Designing a minibinder for a gammaproteobacterial outer membrane protein

The binder covers a surface where an exposed strand edge runs beside a helix, with nonpolar side chains between them and polar ones at either end. This surface belongs to an outer membrane protein from Gammaproteobacteria. Nothing here has been measured: all structures and effects on binding are computed predictions.

Target sequence: MTRSGDNIILNMPNNVTFDSSSATLKPAGANTLTGVAMVLKEYPKTAVNVVGYTDSTGSHDLNMRLSQQRADSVASSLITQGVDASRIRTSGMGPANPIASNSTAEGKAQNRRVEITLSPLQ

Starting binder: SPNRRERVVRVKGLEIKFIVEGDRLIILIFKPVGDEILSLRLTQPRDASGLAKRILMRLAEKLAEQFAKL

Backbone model:
Amino acid sequence: MTRSGDNIILNMPNNVTFDSSSATLKPAGANTLTGVAMVLKEYPKTAVNVVGYTDSTGSHDLNMRLSQQRADSVASSLITQGVDASRIRTSGMGPANPIASNSTAEGKAQNRRVEITLSPLQ
Amino acid sequence: SPNRRERVVRVKGLEIKFIVEGDRLIILIFKPVGDEILSLRLTQPRDASGLAKRILMRLAEKLAEQFAKL
């Protein structure tokens, strides 16, 4: 029995996951997603929600676009590795939902992330 | 904190930190110099199903394996 609060969240920091200002995966990001894809194939009744985030600096429109492109890049990696596309949703949320202060370099680095939420459906 | 427990496991040049704080379970994976590569958590670990806990632990195992070859 799966409830809405019965989720696993994987946090992937943007600076180790993607090239600067790009949705291109760095080796560490690709390596993480290989491991995630293997587990998702072992548990095929698990929904995947990929949300990209930025810090609060720069253009809002660019942040919304880049965060969406990064979420899509993550989804594409999983799909290429055999995860059914119907299991995956993506969104780009730009500077929404900060998890740390946008007034410090350290907080901005924490806010620049992709969150992958795994929701077991059974 | 009396409700916080932490265990560190070192595997092939990585540190994997398991943090239990009350009902929360958090798993962090680091390079040896403290760079966080990723983190895993349950949204409601007290009420999480056995399946969700199993998937979390399987993710931690597989991800550690993926990074151990670096």

Each variant is built on the current lead, the best design so far, and compared with it. Residues belong to the binder unless marked as the target's.

Q: What do L40V, S49F and R58K do? L40 touches target L10, S49 hydrogen-bonds to target D6, and R58 forms a salt bridge with target E42.

A: The variant is predicted to bind more weakly, so the start remains the current lead. V40 and K58 preserve their contacts, while F49 leaves the target. Losing the serine's hydrogen bonds is a plausible cause.

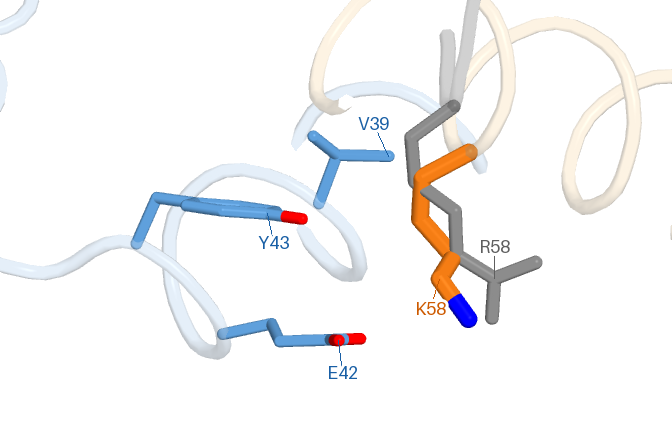
R58K, with the old side chain gray, the new one orange, and target V39, E42 and Y43 blue. Here and below, any dashes link polar atoms that lie close in one sampled model; the text follows the consensus of the predictions, so the two can differ.

Q: What about K62V alone? K62 lies against target G35, M38 and V39.

A: Predicted binding is about the same, and the substitution is not kept. Valine covers the same helical patch, suggesting that the charge is dispensable.

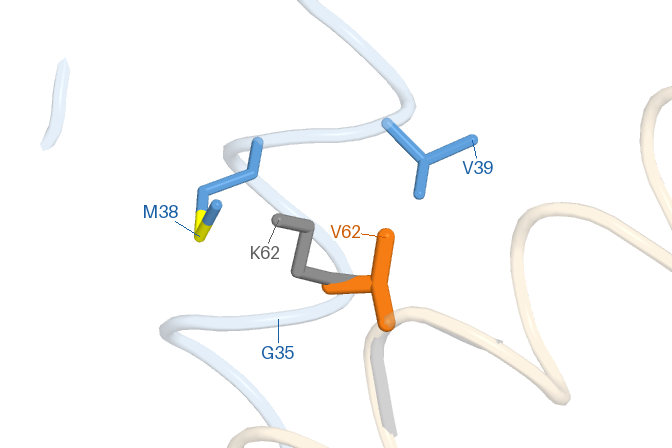
K62V beside target G35, M38 and V39.

Q: How do R41E, A48N and L63K fare? R41 pairs backbones with target I9, A48 grazes target D6, and L63 rests on target T32 and G35.

A: The modelled interface deteriorates sharply, and the binder cannot be placed reliably. Burying a charge at position 63 may contribute.

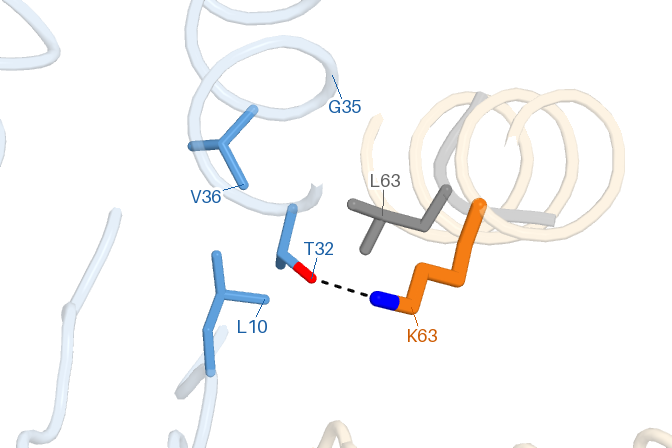
L63K with target L10, T32, G35 and V36.

Q: What follows from I37L, Q44H and Q66R? I37 skims target P13, V16 and T32, Q44 touches target G5, and Q66 hydrogen-bonds to target N31.

A: This variant is predicted to bind much more tightly and becomes the current lead. L37 has no lasting contact, H44 meets target I8, and R66 still bonds to target N31. The binder shifts, so R41 now pairs with target N11 and T43 with target I9, while L38 reaches target V16 and L40 adds target M12 and T32. This new strand alignment may bury the leucines better, though no single substitution can take the credit.

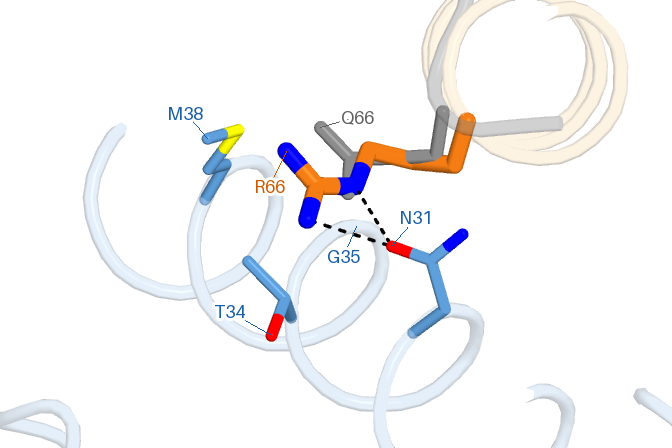
Q66R with target N31, T34, G35 and M38.

Q: What happens with R7I, T43S and F67M? R7 has no stable target contact, T43 pairs with target I9, and F67 brushes target A28 and T32.

A: They are predicted to diminish binding greatly and are dropped. I7 makes no contact, M67 makes little, and S43 pairs with target N7. The strand slips back to its starting alignment and loses the new leucine contacts, a possible reason.

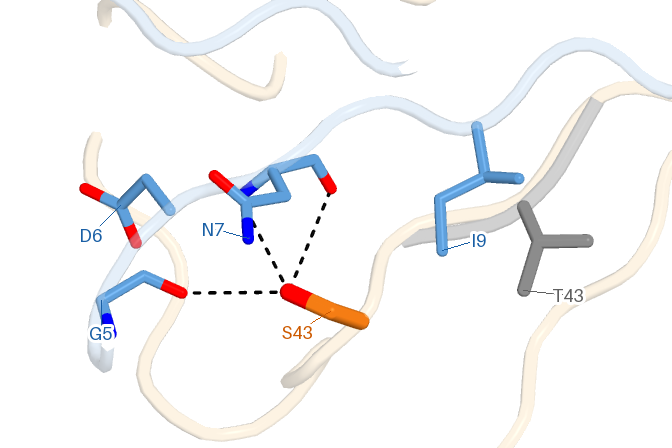
T43S near target G5, D6, N7 and I9, with the old binder overlaid on the new pose.

Q: And R41D, L51Q, R66S and L70N? R41 pairs with target N11, L51 touches target Y43 and P120, and R66 bonds to target N31, which L70 grazes.

A: Predicted binding is far weaker, and the current lead stands. The strand slips back, Q51 trades target P120 for Q122, S66 loses the packing against target N31 and T34, and N70 stays peripheral. Reduced packing at both ends of the binder's helix may be costly.

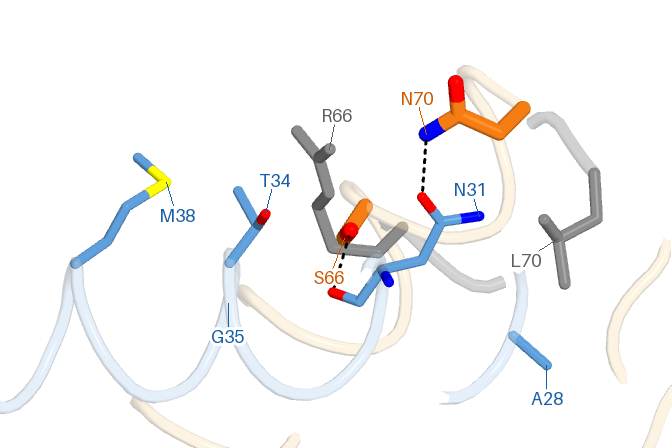
R66S and L70N near target A28, N31 and T34.

Q: What comes of L37F, A52L, L59W and K62Y? L37 has no regular partner, A52 touches target D6 and I8, L59 target V36 and V39, and K62 target M38 and V39.

A: The set is predicted to be very harmful and is discarded. F37 reaches target P13, L52 target P120, and W59 target L10 and L118, while Y62 bonds to target E42. Yet the binder shifts and L38 and L40 lose their recent gains, so the added bulk may prevent proper seating.

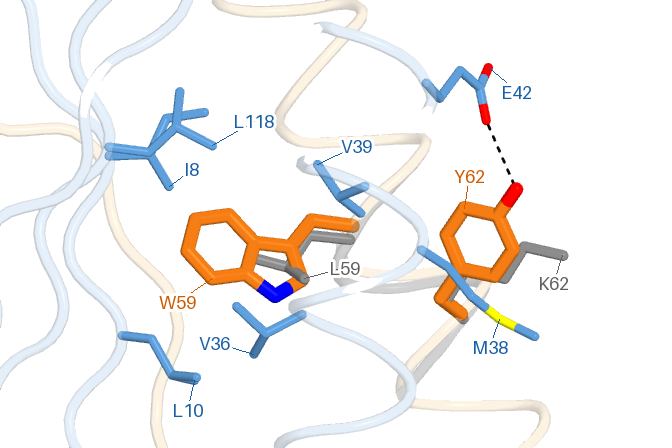
L59W and K62Y among target I8, L10, V39, E42 and L118.

Q: How do L40E, L42F, L59A and L63P turn out? L40, L42 and L63 all touch target L10, and L59 meets target V36 and V39.

A: Binding is expected to be far weaker, with no dependable placement, so the current lead stays. A charge in the nonpolar core, a cavity and a helix-breaking proline could each contribute.

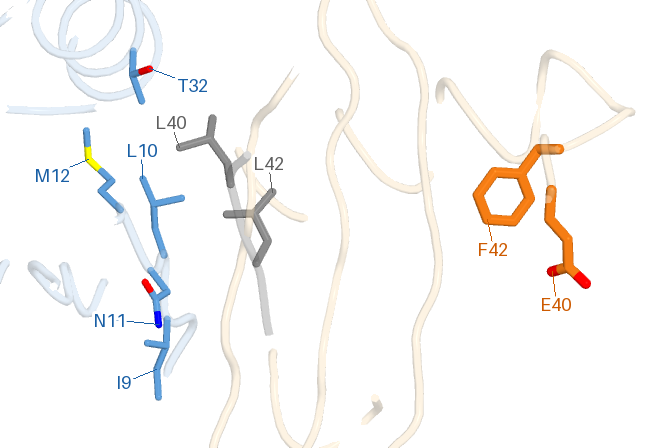
L40E and L42F near target L10, M12 and T32, with the variant overlaid on the earlier pose.

Q: What do R41S, T43V and F67H change? R41 and T43 pair with target N11 and I9, while F67 lightly touches the target's helix.

A: They are predicted to be harmless, but are not adopted. S41 pairs with target I9, V43 keeps only faint contact, and H67 hydrogen-bonds to target T32. The strand slips back here too, so slipping is not always costly; the histidine's contacts may compensate.

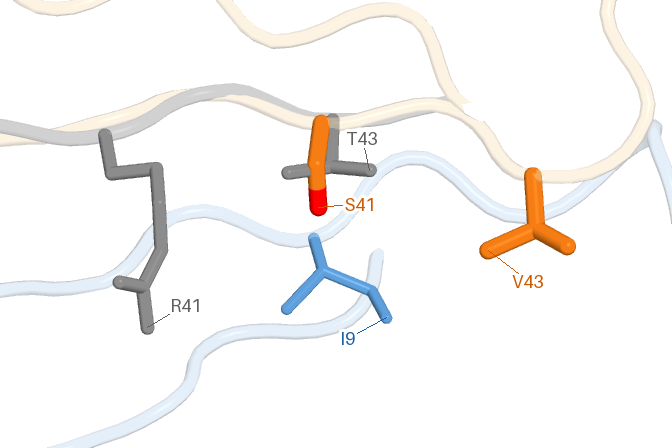
R41S and T43V beside target I9, with the old binder overlaid on the new pose.

Q: What about S39Y, R41Y, T43L and K62N? S39 skims target P13 and V16, R41 and T43 pair with the target's strand, and K62 touches target M38 and V39.

A: The modelled interface deteriorates greatly, and none is kept. Y39 and Y41 pair with target N11 and I9 in the starting alignment, L43 loses its backbone pairing, and N62 loses target M38. The new contacts apparently cannot replace the lost packing.

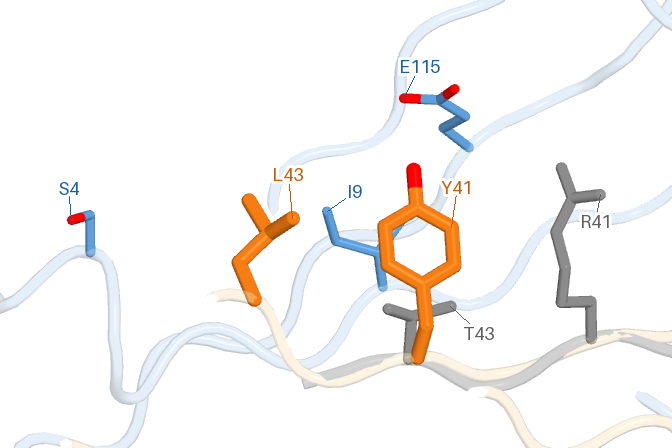
R41Y and T43L near target S4, I9 and E115, with the old binder overlaid on the new pose.

Q: What does F67M do alone? F67 only brushes target A28 and T32.

A: It is predicted to diminish binding steeply and is rejected. M67 grazes target N31 and T32, and the binder returns to its starting alignment. Such faint local contacts do not explain the loss.

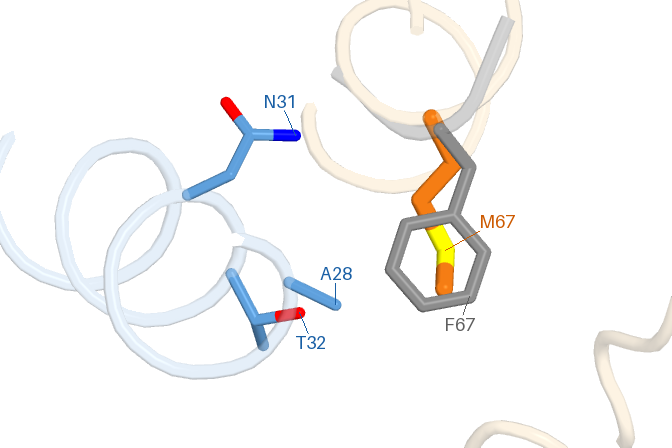
F67M with target A28, N31 and T32.

Q: How do L40F, L51Y, A52I and K62R fare? L40 touches target L10, M12 and T32, L51 target Y43 and P120, A52 target D6 and I8, and K62 target M38 and V39.

A: The variant is predicted to bind far more weakly and is set aside. In a shifted pose, F40 retains only target L10, Y51 cedes target P120 to I52, and R62 adds target G35. Larger side chains may again spoil the fit.

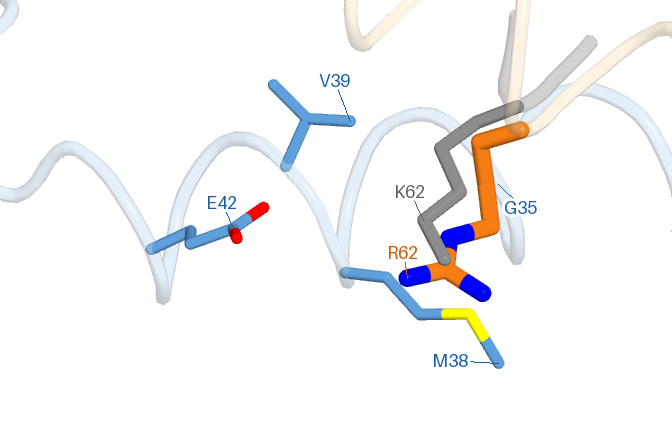
K62R with target G35, M38, V39 and E42.

Q: What is the effect of H44V? H44 sits on the pairing strand, against target I8.

A: It is predicted to boost binding and joins the current lead. V44 touches the same residue, so the contacts offer no explanation, but valine's nonpolar surface and preference for strands may help.

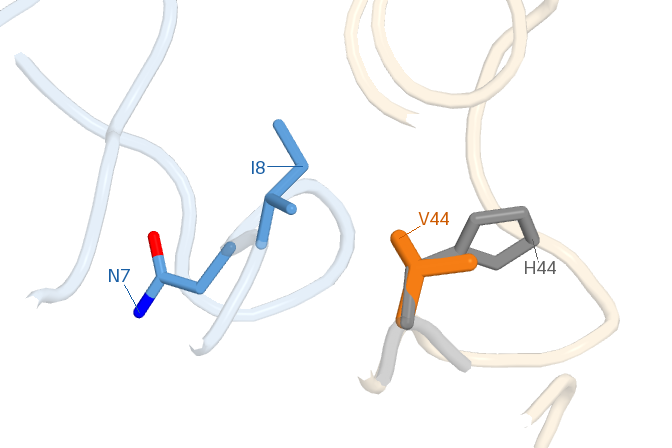
H44V beside target N7 and I8.

Q: And R41V, I55K, K62G and F67H? R41 pairs with target N11, I55 nestles among target I8, Y43 and P120, K62 lies on the target's helix, and F67 grazes target V16 and T32.

A: Predicted binding falls drastically, leaving the current lead in place. No trustworthy pose emerges. Lysine in a nonpolar pocket and glycine within a helix are likely liabilities.

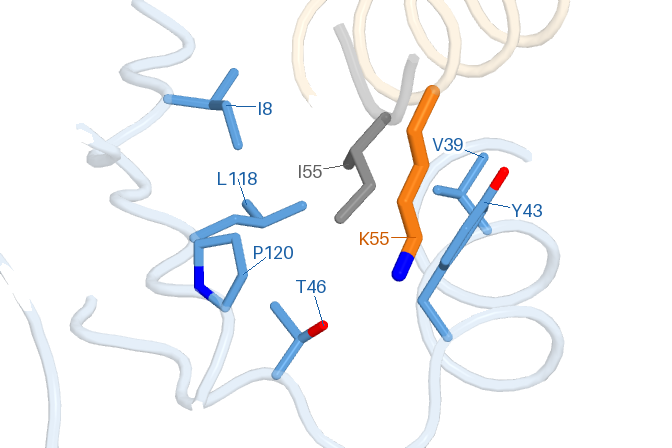
I55K near target I8, Y43 and P120, with the variant overlaid on the earlier pose.

Q: What results from P32L, L56F, R58Y and K62V? P32 lacks a target partner, L56 touches target I8, R58 forms a salt bridge with target E42, and K62 covers target G35, M38 and V39.

A: The modelled interface improves, making this the current lead. L32 stays out of contact, F56 and V62 keep the same partners, and Y58 gives up the salt bridge but adds target V39. Broader nonpolar coverage may explain the joint gain.

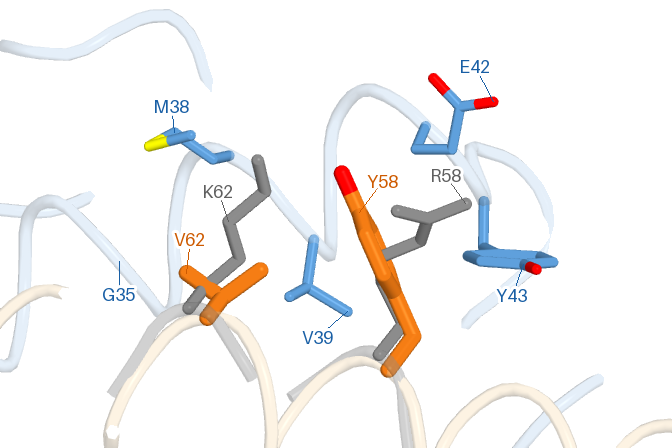
R58Y and K62V against target G35, M38, V39, E42 and Y43.

Q: What does F67M do in this background? F67 now skims target N31 and T32.

A: It is predicted to be harmless here, though it is not carried forward. M67 just reaches target N31. Perhaps the intervening substitutions hold the binder more securely in place.

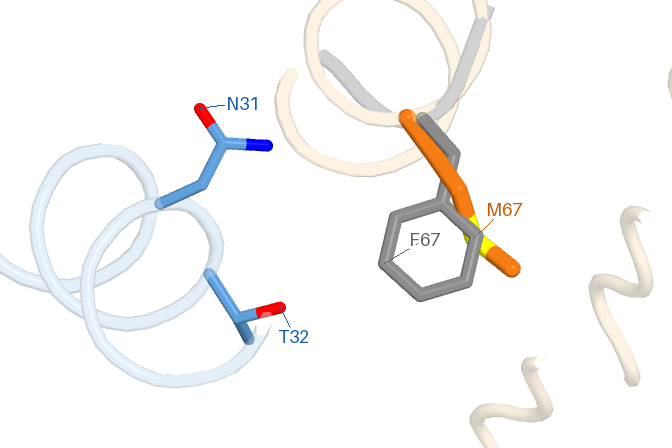
F67M beside target N31 and T32.

Q: What happens with A52S, F56R, Y58R and R66E? A52 touches target D6, F56 target I8, Y58 target V39, E42 and Y43, and R66 target N31 and T34.

A: Together they are predicted to be very harmful and are not kept. S52 bonds to target D6 and R58 restores the salt bridge, but R56 scarcely reaches target I8 and E66 loses some hydrogen bonding to target N31. These losses probably outweigh the polar gains.

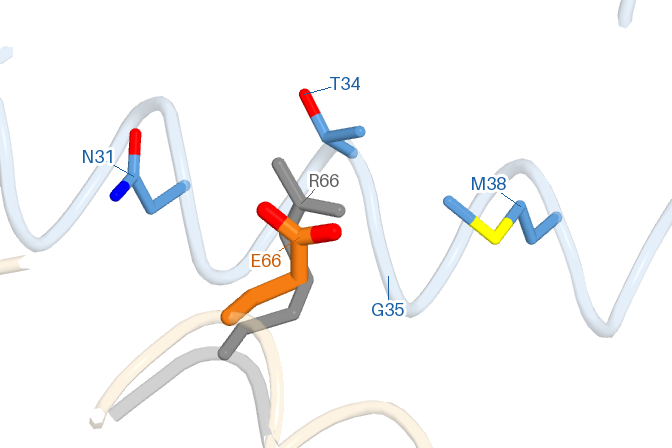
R66E with target N31, T34, G35 and M38.

The best design overall carries P32L, I37L, Q44V, L56F, R58Y, K62V and Q66R. It is predicted to bind much more tightly than the start, with a confidently modelled interface.

Final binder: SPNRRERVVRVKGLEIKFIVEGDRLIILIFKLVGDELLSLRLTVPRDASGLAKRIFMYLAEVLAERFAKL

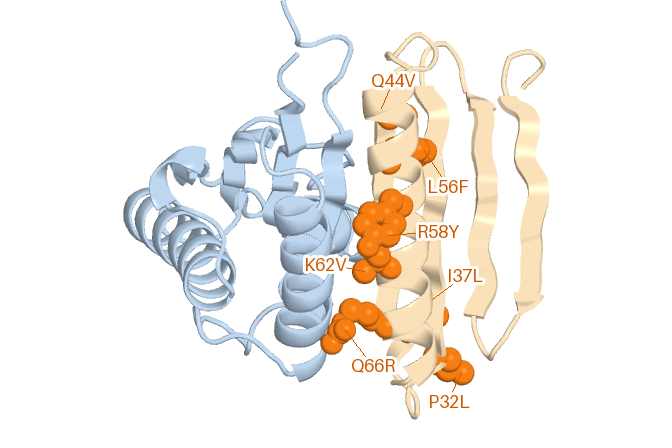
The final complex, with the target pale blue, the binder pale orange, and side chains that differ from the start as orange spheres.

The predictions favor a binder strand whose positions 41 and 43 pair backbones with target N11 and I9, with leucines at 38, 40 and 42 covering target V16, M12 and L10, and valine at 44 against target I8. On the binder's helix they favor nonpolar or aromatic side chains at 51, 55, 56, 58, 59, 62 and 63, with a small alanine at 52. Polar contacts suit the ends, S49 with target D6 and R66 with target N31. Mostly on the evidence of combined substitutions, they disfavor charges in the core, proline or glycine in the helix, and extra bulk at 40, 52 and 59.